# Reviewing a minibinder against ribosomal protein uS8

The target is small ribosomal subunit protein uS8 from the Patescibacteria group.

Target sequence: MVGDPIADLITRIKNAATAGKDSVSVPFSKIKLEIANLLKEEGYLSTVEESSDEKIVSARQIKMGLTRIAAGNGAVGMKKAKVNGVERVSKPSRRIYATMQEIREGAGHSKAGKGILVLSTTAGIVSGKTAVEKGLGGEVLFKIW

Starting minibinder: DEDYFDEEFYPFLRRVFRRQARREARRAGLRGDNEEYLYEFSYDFFRMMRRMMRRYRRARRRQ

Predicted complex (target, then binder):
């Protein structure tokens, strides 16, 4: 393990977005797939595909298509990734947990366009909005916007 | 990060970081706001804030 596989994942997504790429691939892991699927549900990724044709298990990949939107001032033919940024919160060296109340009161998920908070909870990897709906707190993994 | 700084995110992080630092200090047998332990959490928080502010400023310059 490279120390922080979640940080590696979200950094690779952000870097691909900044570079104007349509997709990014990362080595497979269950938690990365769960995060990728949540980001697809939230509209930051357009596709999430596992490499099912690899003969070597350790070479399995998750390929993620980046959602593309019109550039900010509406220039014709200009597109950019929907992802604008990521911020890692909890780290292996210092884990950060939030209660449902804290998430509800100030997590920045009550307003459109402010991005989402991603948490690990007893119900799995969920957005801050979903965590509040389920009455759950959890480990605050990162924010993406 | 080029478009927007979420003004609710900073107060959220500040509140969570401070609460957890106090809880960890109590668990370690320290009383009140232990300055050394709270400083360590505050230092991580300030590093995160500086990173977010750099990204916000960069996004503004690209406009």
């Amino acid at each position: 393990m490279v120390g922080d596989p979640i940080a590696d994942l979200i950094t690779r997504i952000k870097n691909a977005a900044t570079a104007g790429k349509d997709s990014v691939s990362v080595p497979f892991s269950k938690i990365k797939l769960e995060i990728a699927n949540l980001l697809k549900e939230e509209g930051y990724l357009s596709t999430v595909e596992e490499s099912s044709d690899e003969k070597i298990v350790s070479a399995r990949q998750i390929k993620m298509g980046l959602t593309r939107i019109a550039a900010g001032n509406g220039a014709v033919g200009m597109k950019k990734a929907k992802v604008n940024g990521v911020e890692r919160v909890s780290k292996p060296s210092r884990r950060i947990y939030a209660t449902m109340q804290e998430i509800r009161e100030g997590a920045g998920h009550s307003k459109a366009g402010k991005g989402i908070l991603v948490l690990s909870t007893t119900a799995g990897i969920v957005s801050g909005k979903t965590a509040v709906e389920k009455g759950l707190g959890g480990e605050v993994l990162f924010k993406i916007w | 990060d080029e478009d927007y700084f979420d003004e609710e995110f900073y107060p959220f992080l500040r509140r969570v970081f401070r609460r957890q630092a106090r809880r960890e200090a109590r668990r370690a047998g320290l009383r009140g706001d232990n300055e050394e332990y709270l400083y360590e959490f505050s230092y991580d928080f300030f590093r995160m804030m500086r990173r977010m502010m750099r990204r916000y400023r960069r996004a503004r310059r690209r406009q």

All structures and effects described here are computed predictions, and none has been confirmed by experiment.

## Round 1: F41Y

F41, in the binder's second helix, rests against target R94. Tyrosine here is predicted to improve binding. The ring stays on R94, while binder E40 gains a salt bridge to that arginine and binder M52 reaches target W145. The added hydroxyl may suit this charged neighborhood, although it makes no evident hydrogen bond. F41Y enters the running best.

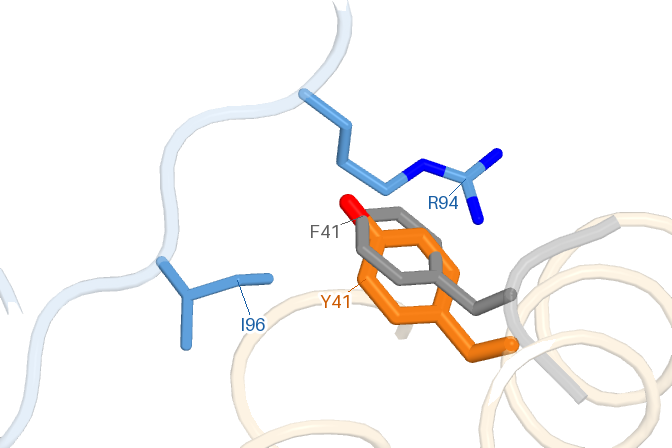
F41Y near target R94 and I96, with the old side chain in gray, the new one in orange and target residues in blue. Here and below, any dashes link polar atoms that lie close in one sampled model; some don't hold up in repeat predictions, and the text doesn't count them.

## Round 2: Q20K/Y41I/D44E

Q20, in the binder's first helix, hydrogen-bonds to the backbone of target R95 and Y97 and touches I96. Binder Y41 lies against target R94, which forms a salt bridge with binder D44. The combination is predicted to be severely damaging, leaving no reliable binding mode. Losing the glutamine amide or disturbing the partners of R94 could each be responsible.

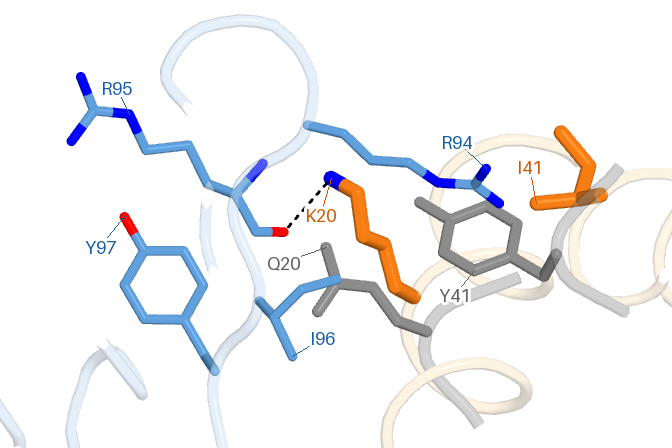
Q20K and Y41I with target R94, R95, I96 and Y97.

## Round 3: F12M

Binder F12, in the first helix, nestles among target A98, E102, I103, G106 and L117. Methionine is expected to reduce affinity sharply, and the binder can no longer be placed with confidence. With these particular neighbors, a slimmer, more flexible side chain may be too little to hold the helix in position.

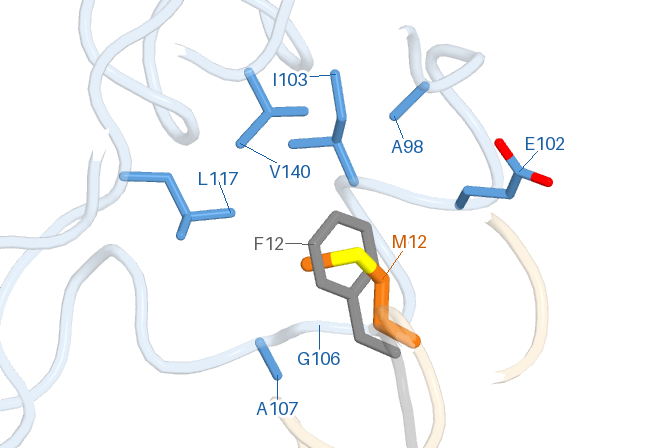
F12M amid target A98, E102, I103, G106 and L117.

## Round 4: E2I

E2, in the binder's N-terminal loop, only grazes target K114. The mutation is predicted to be neutral. Isoleucine finds no lasting partner, suggesting that the glutamate's charge contributes little. The running best is unchanged.

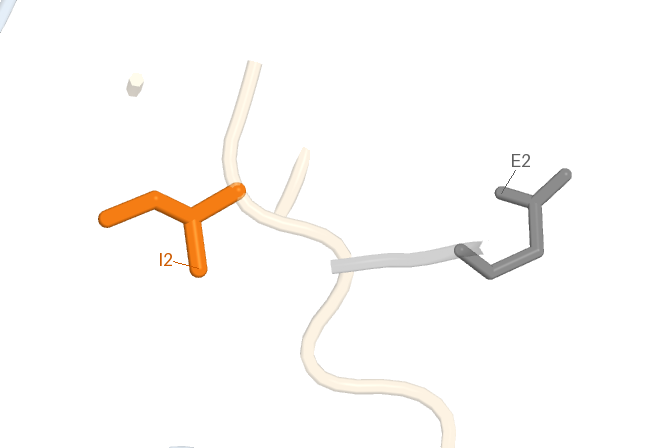
E2I, with the old binder overlaid on the new pose and no target residue near enough to draw.

## Round 5: E2M

The same binder glutamate, at the fringe of target K114, becomes methionine. This is predicted to be tolerated, without a gain, and is not kept. M2 still just brushes K114. The backbone of binder D3 gains a hydrogen bond to K114 and binder Q20 loses its bond to target R95, small shifts that may offset each other.

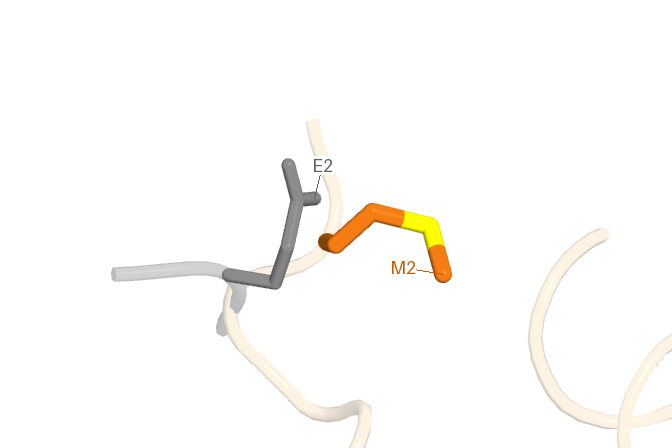
E2M, with no target residue near enough to draw.

## Round 6: D6T/E8L/R55A

Binder D6, in the N-terminal loop, touches target K114 and pairs with K143, while binder E8, in the first helix, pairs with target K111. On the second helix, R55 forms a salt bridge with target E87 and hydrogen-bonds to the V86 backbone. Together the mutations are predicted to diminish binding greatly, and no dependable pose emerges. Stripping charged partners from both ends of the interface is the likely cause, though their shares cannot be separated.

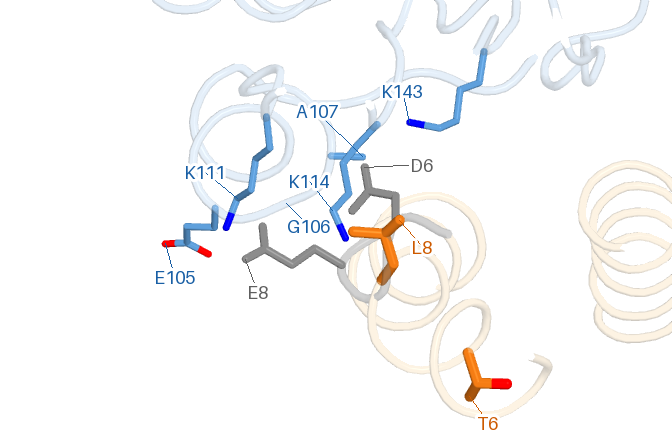
D6T and E8L overlaid on the earlier design's pose, near target K111, K114 and K143.

## Round 7: E8D/F12M/R55Q

Binder E8 pairs with target K111, binder F12 sits between target A98, E102, I103, G106 and L117, and binder R55 engages target V86 and E87. This set is predicted to boost binding substantially, and all of it joins the running best.

The shorter D8 keeps the K111 salt bridge and lies against target G106, while M12 touches E102 and G106. Q55 retains the V86 backbone bond, hydrogen-bonds to E87 and meets G85 and W145. Binder R15 also gains a salt bridge to target E105. Smaller side chains may let the helices settle closer. No mutation can be credited individually, but the contrast with round 3 shows that the effect of F12M depends on its company.

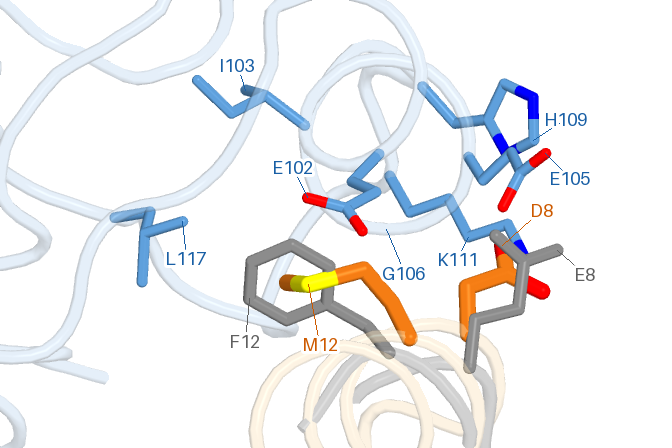
F12M and E8D beside target E102, E105, G106 and K111.

## Round 8: R62Q

R62, near the binder's C-terminus, skims target A17, K80, A81, V83 and N84. Glutamine is predicted to leave binding essentially unchanged and is not adopted. It makes no persistent contact, so those glancing interactions probably count for little.

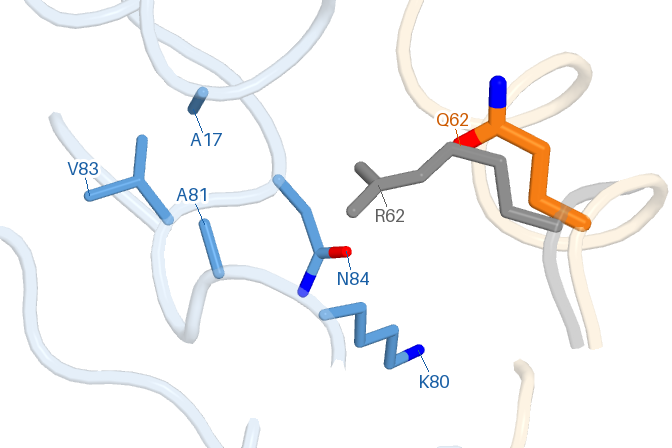
R62Q near target A17, K80, A81, V83 and N84.

## Round 9: R15M/R51H/Y56H

Binder R15 forms a salt bridge with target E105. On the binder's second helix, R51 pairs with target E87, despite the like charge of nearby K91, and Y56 leans on target W145. The trio is predicted to be strongly deleterious. M15 hardly reaches E102 or E105, while H51 and H56 touch and hydrogen-bond to E87 and W145, respectively. Those bonds apparently cannot replace the lost salt bridges, although the smaller ring at 56 may also matter.

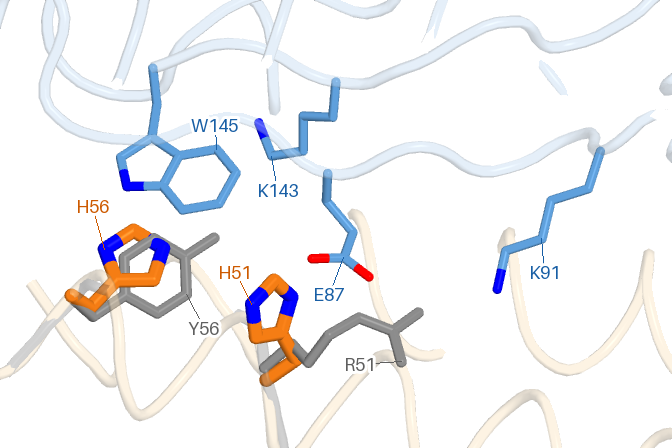
R51H and Y56H with target E87, K91, K143 and W145.

## Round 10: R58H

R58, late in the binder's second helix, makes only faint contact with target T18. Histidine is predicted to be tolerated, with no advantage. It has no stable target partner, consistent with a peripheral position, and the running best keeps arginine.

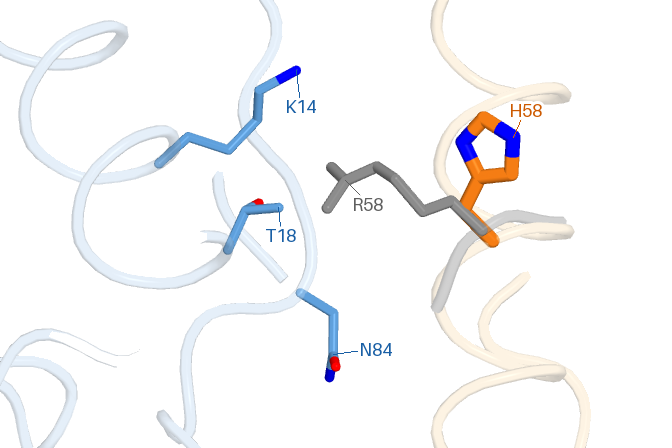
R58H near target K14, T18 and N84.

## Round 11: V16A/E40D/R51Q

Binder V16 touches target E102 from the first helix, while binder E40 and R51 form salt bridges with target R94 and E87. These mutations are predicted to impair binding severely, with no trustworthy arrangement of the complex. Less bulk at 16, a shorter reach at 40 and a missing charge at 51 are all plausible causes.

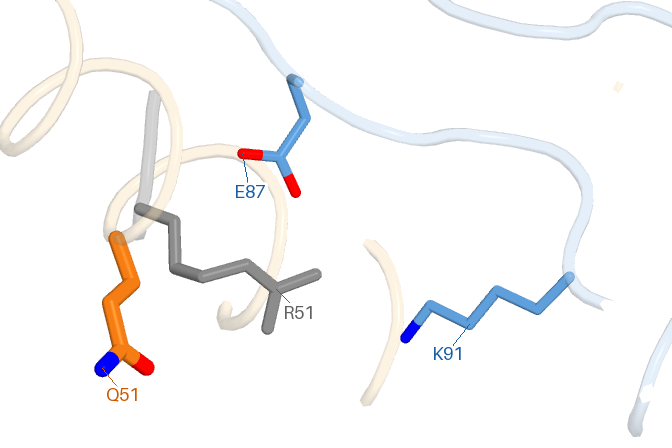
R51Q overlaid on the earlier design's pose, with target E87 and K91.

## Round 12: D8H/R58N/R62D

Binder D8 lies on target G106 and pairs with K111, whereas binder R58 and R62 only skim the target around T18 and N84. A large reduction in affinity is expected. The binder shifts, H8 merely grazes target E105 and G106, and N58 and D62 find no partners. Binder Y4 also loses target K80, N84 and W145. Since other substitutions at 58 and 62 are predicted to be neutral, the lost K111 salt bridge is the main suspect, though it is not isolated.

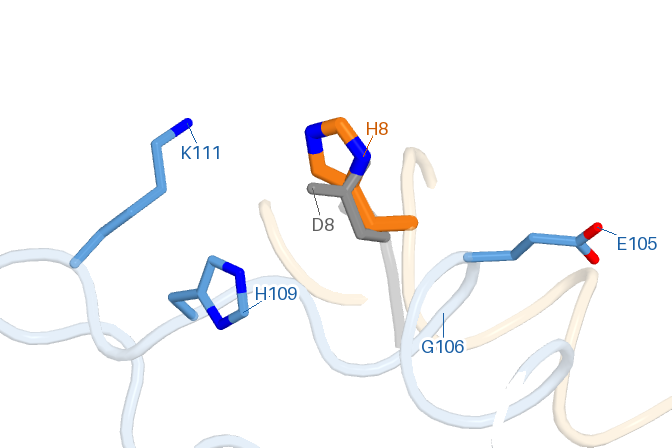
D8H beside target E105, G106, H109 and K111.

## Round 13: Q55E

Binder Q55 hydrogen-bonds to target E87 and the V86 backbone, and touches G85 and W145. Glutamate is predicted to diminish binding. It keeps W145 and gains a salt bridge to target K14, but loses the hydrogen bonds. Unlike glutamine or arginine, a charged glutamate side chain cannot donate them, and it probably repels E87 as well.

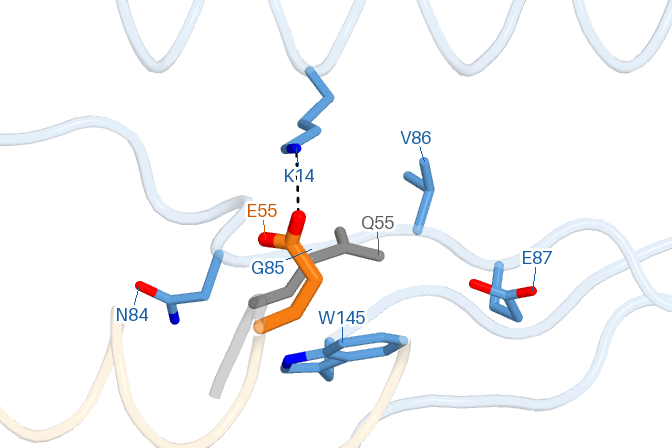
Q55E among target K14, G85, V86, E87 and W145.

## Round 14: F17Y/E40R/M48P

Binder F17 rests on target I96, binder E40 pairs with target R94, and binder M48 covers target E87 and V89. The combination is predicted to be highly damaging. The pose moves, Y17 loses steady contact, R40 faces the like charge of R94, and P48 scarcely reaches E87. Repulsion and a proline in the middle of the second helix are both credible explanations, so the tyrosine cannot be judged on its own.

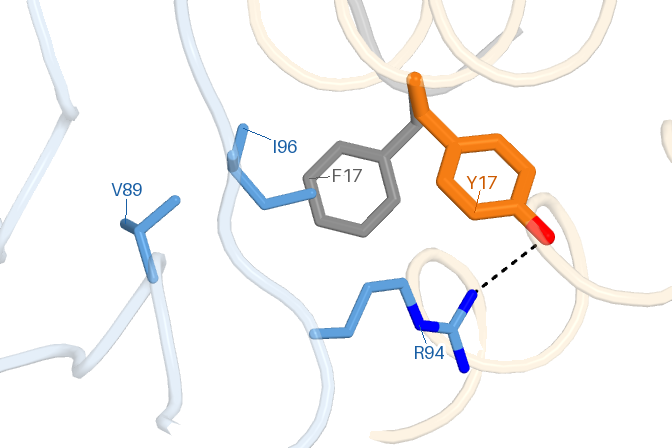
F17Y near target V89, R94 and I96.

## Round 15: M52H

M52, on the binder's second helix, lies across target E87, K143 and W145. Histidine is predicted to impair binding. It retains K143 and W145 but loses E87. The flexible, nonpolar methionine probably spans this patch better than a compact polar ring.

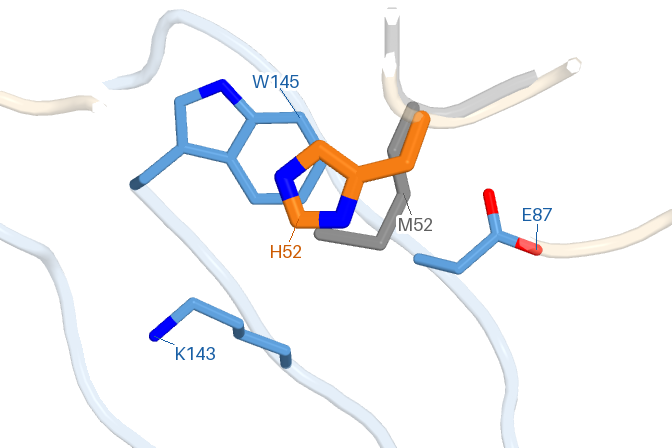
M52H with target E87, K143 and W145.

## Round 16: P11R

P11, in the binder's first helix, has no consistent contact with the target. Arginine is predicted to be beneficial and is carried forward. It makes no steady contact either. Elsewhere, the backbone of binder D3 gains a hydrogen bond to target K114, while binder Y4 loses one to target K80. The contacts do not explain the gain, but removing proline may steady the helix.

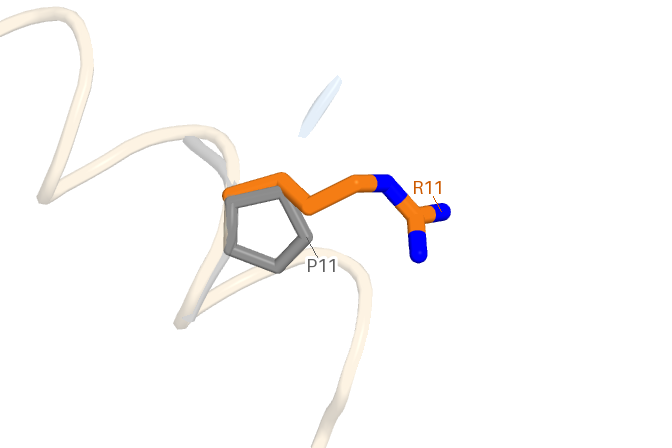
P11R, with no target residue near enough to draw.

## Round 17: D8E/R31N/L38Y

Binder D8 touches target G106 and pairs with K111. Binder R31, in the loop between the helices, and L38, in the second helix, have no regular target contacts. The set is expected to reduce affinity drastically, and the complex has no well-supported pose. The longer acid may fit poorly beside M12, as both are present in round 3. The other mutations could equally disturb the binder's fold.

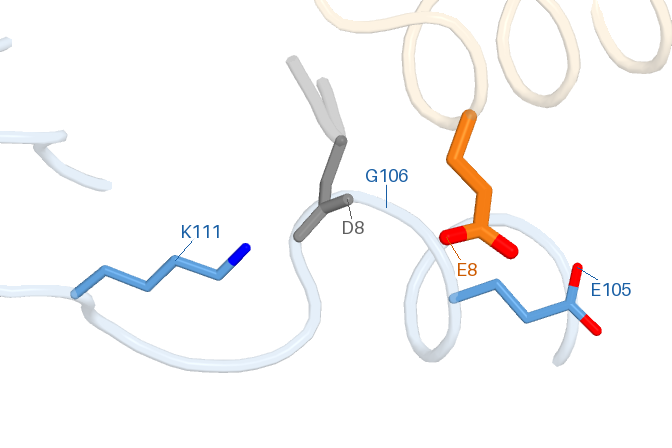
D8E overlaid on the earlier design's pose, with target E105, G106 and K111.

## The resulting design

The overall best comes from round 16 and carries E8D/P11R/F12M/F41Y/R55Q. It is predicted to bind far better than the starting design, with a confidently modelled interface.

Final minibinder: DEDYFDEDFYRMLRRVFRRQARREARRAGLRGDNEEYLYEYSYDFFRMMRRMMRQYRRARRRQ

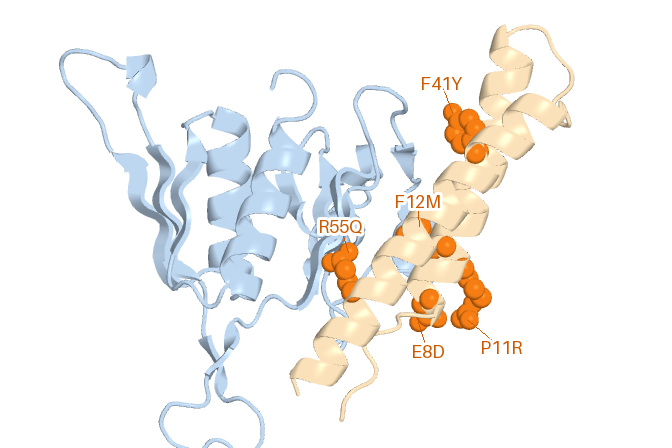
The final complex, with the target in pale blue, the binder in pale orange and side chains that differ from the start as orange spheres.

## What this target wants

The predictions favor a nonpolar face on the first helix. Binder F9, M12, L13, V16 and F17 cover target L117, G106, V89, A98 and I96, while R19 and Q20 hydrogen-bond to the backbone around target Y97. Methionine at 12 is favored only alongside D8 and Q55, and proline is better removed from 11. On the second helix, the predictions favor tyrosine at 41 against target R94, methionine at 52 beside W145, and glutamine at 55 to bond with V86 and E87. Binder M48 and Y56 extend this face.

Complementary charges surround these contacts. Binder acids at 6, 8, 40 and 44 meet target K143, K111 and R94, and binder arginines at 15, 19 and 51 meet target E105, E102 and E87. The evidence for these pairs comes from modelled contacts and combined mutations, so their individual worth is uncertain.

The predictions argue against an acid at 55, histidine at 52 and F12M alone. Less directly, they disfavor breaking the salt bridges, placing a positive charge opposite target R94 or adding a proline within a helix. Binder positions 2, 58 and 62 tolerate the single substitutions tried, with no predicted gain.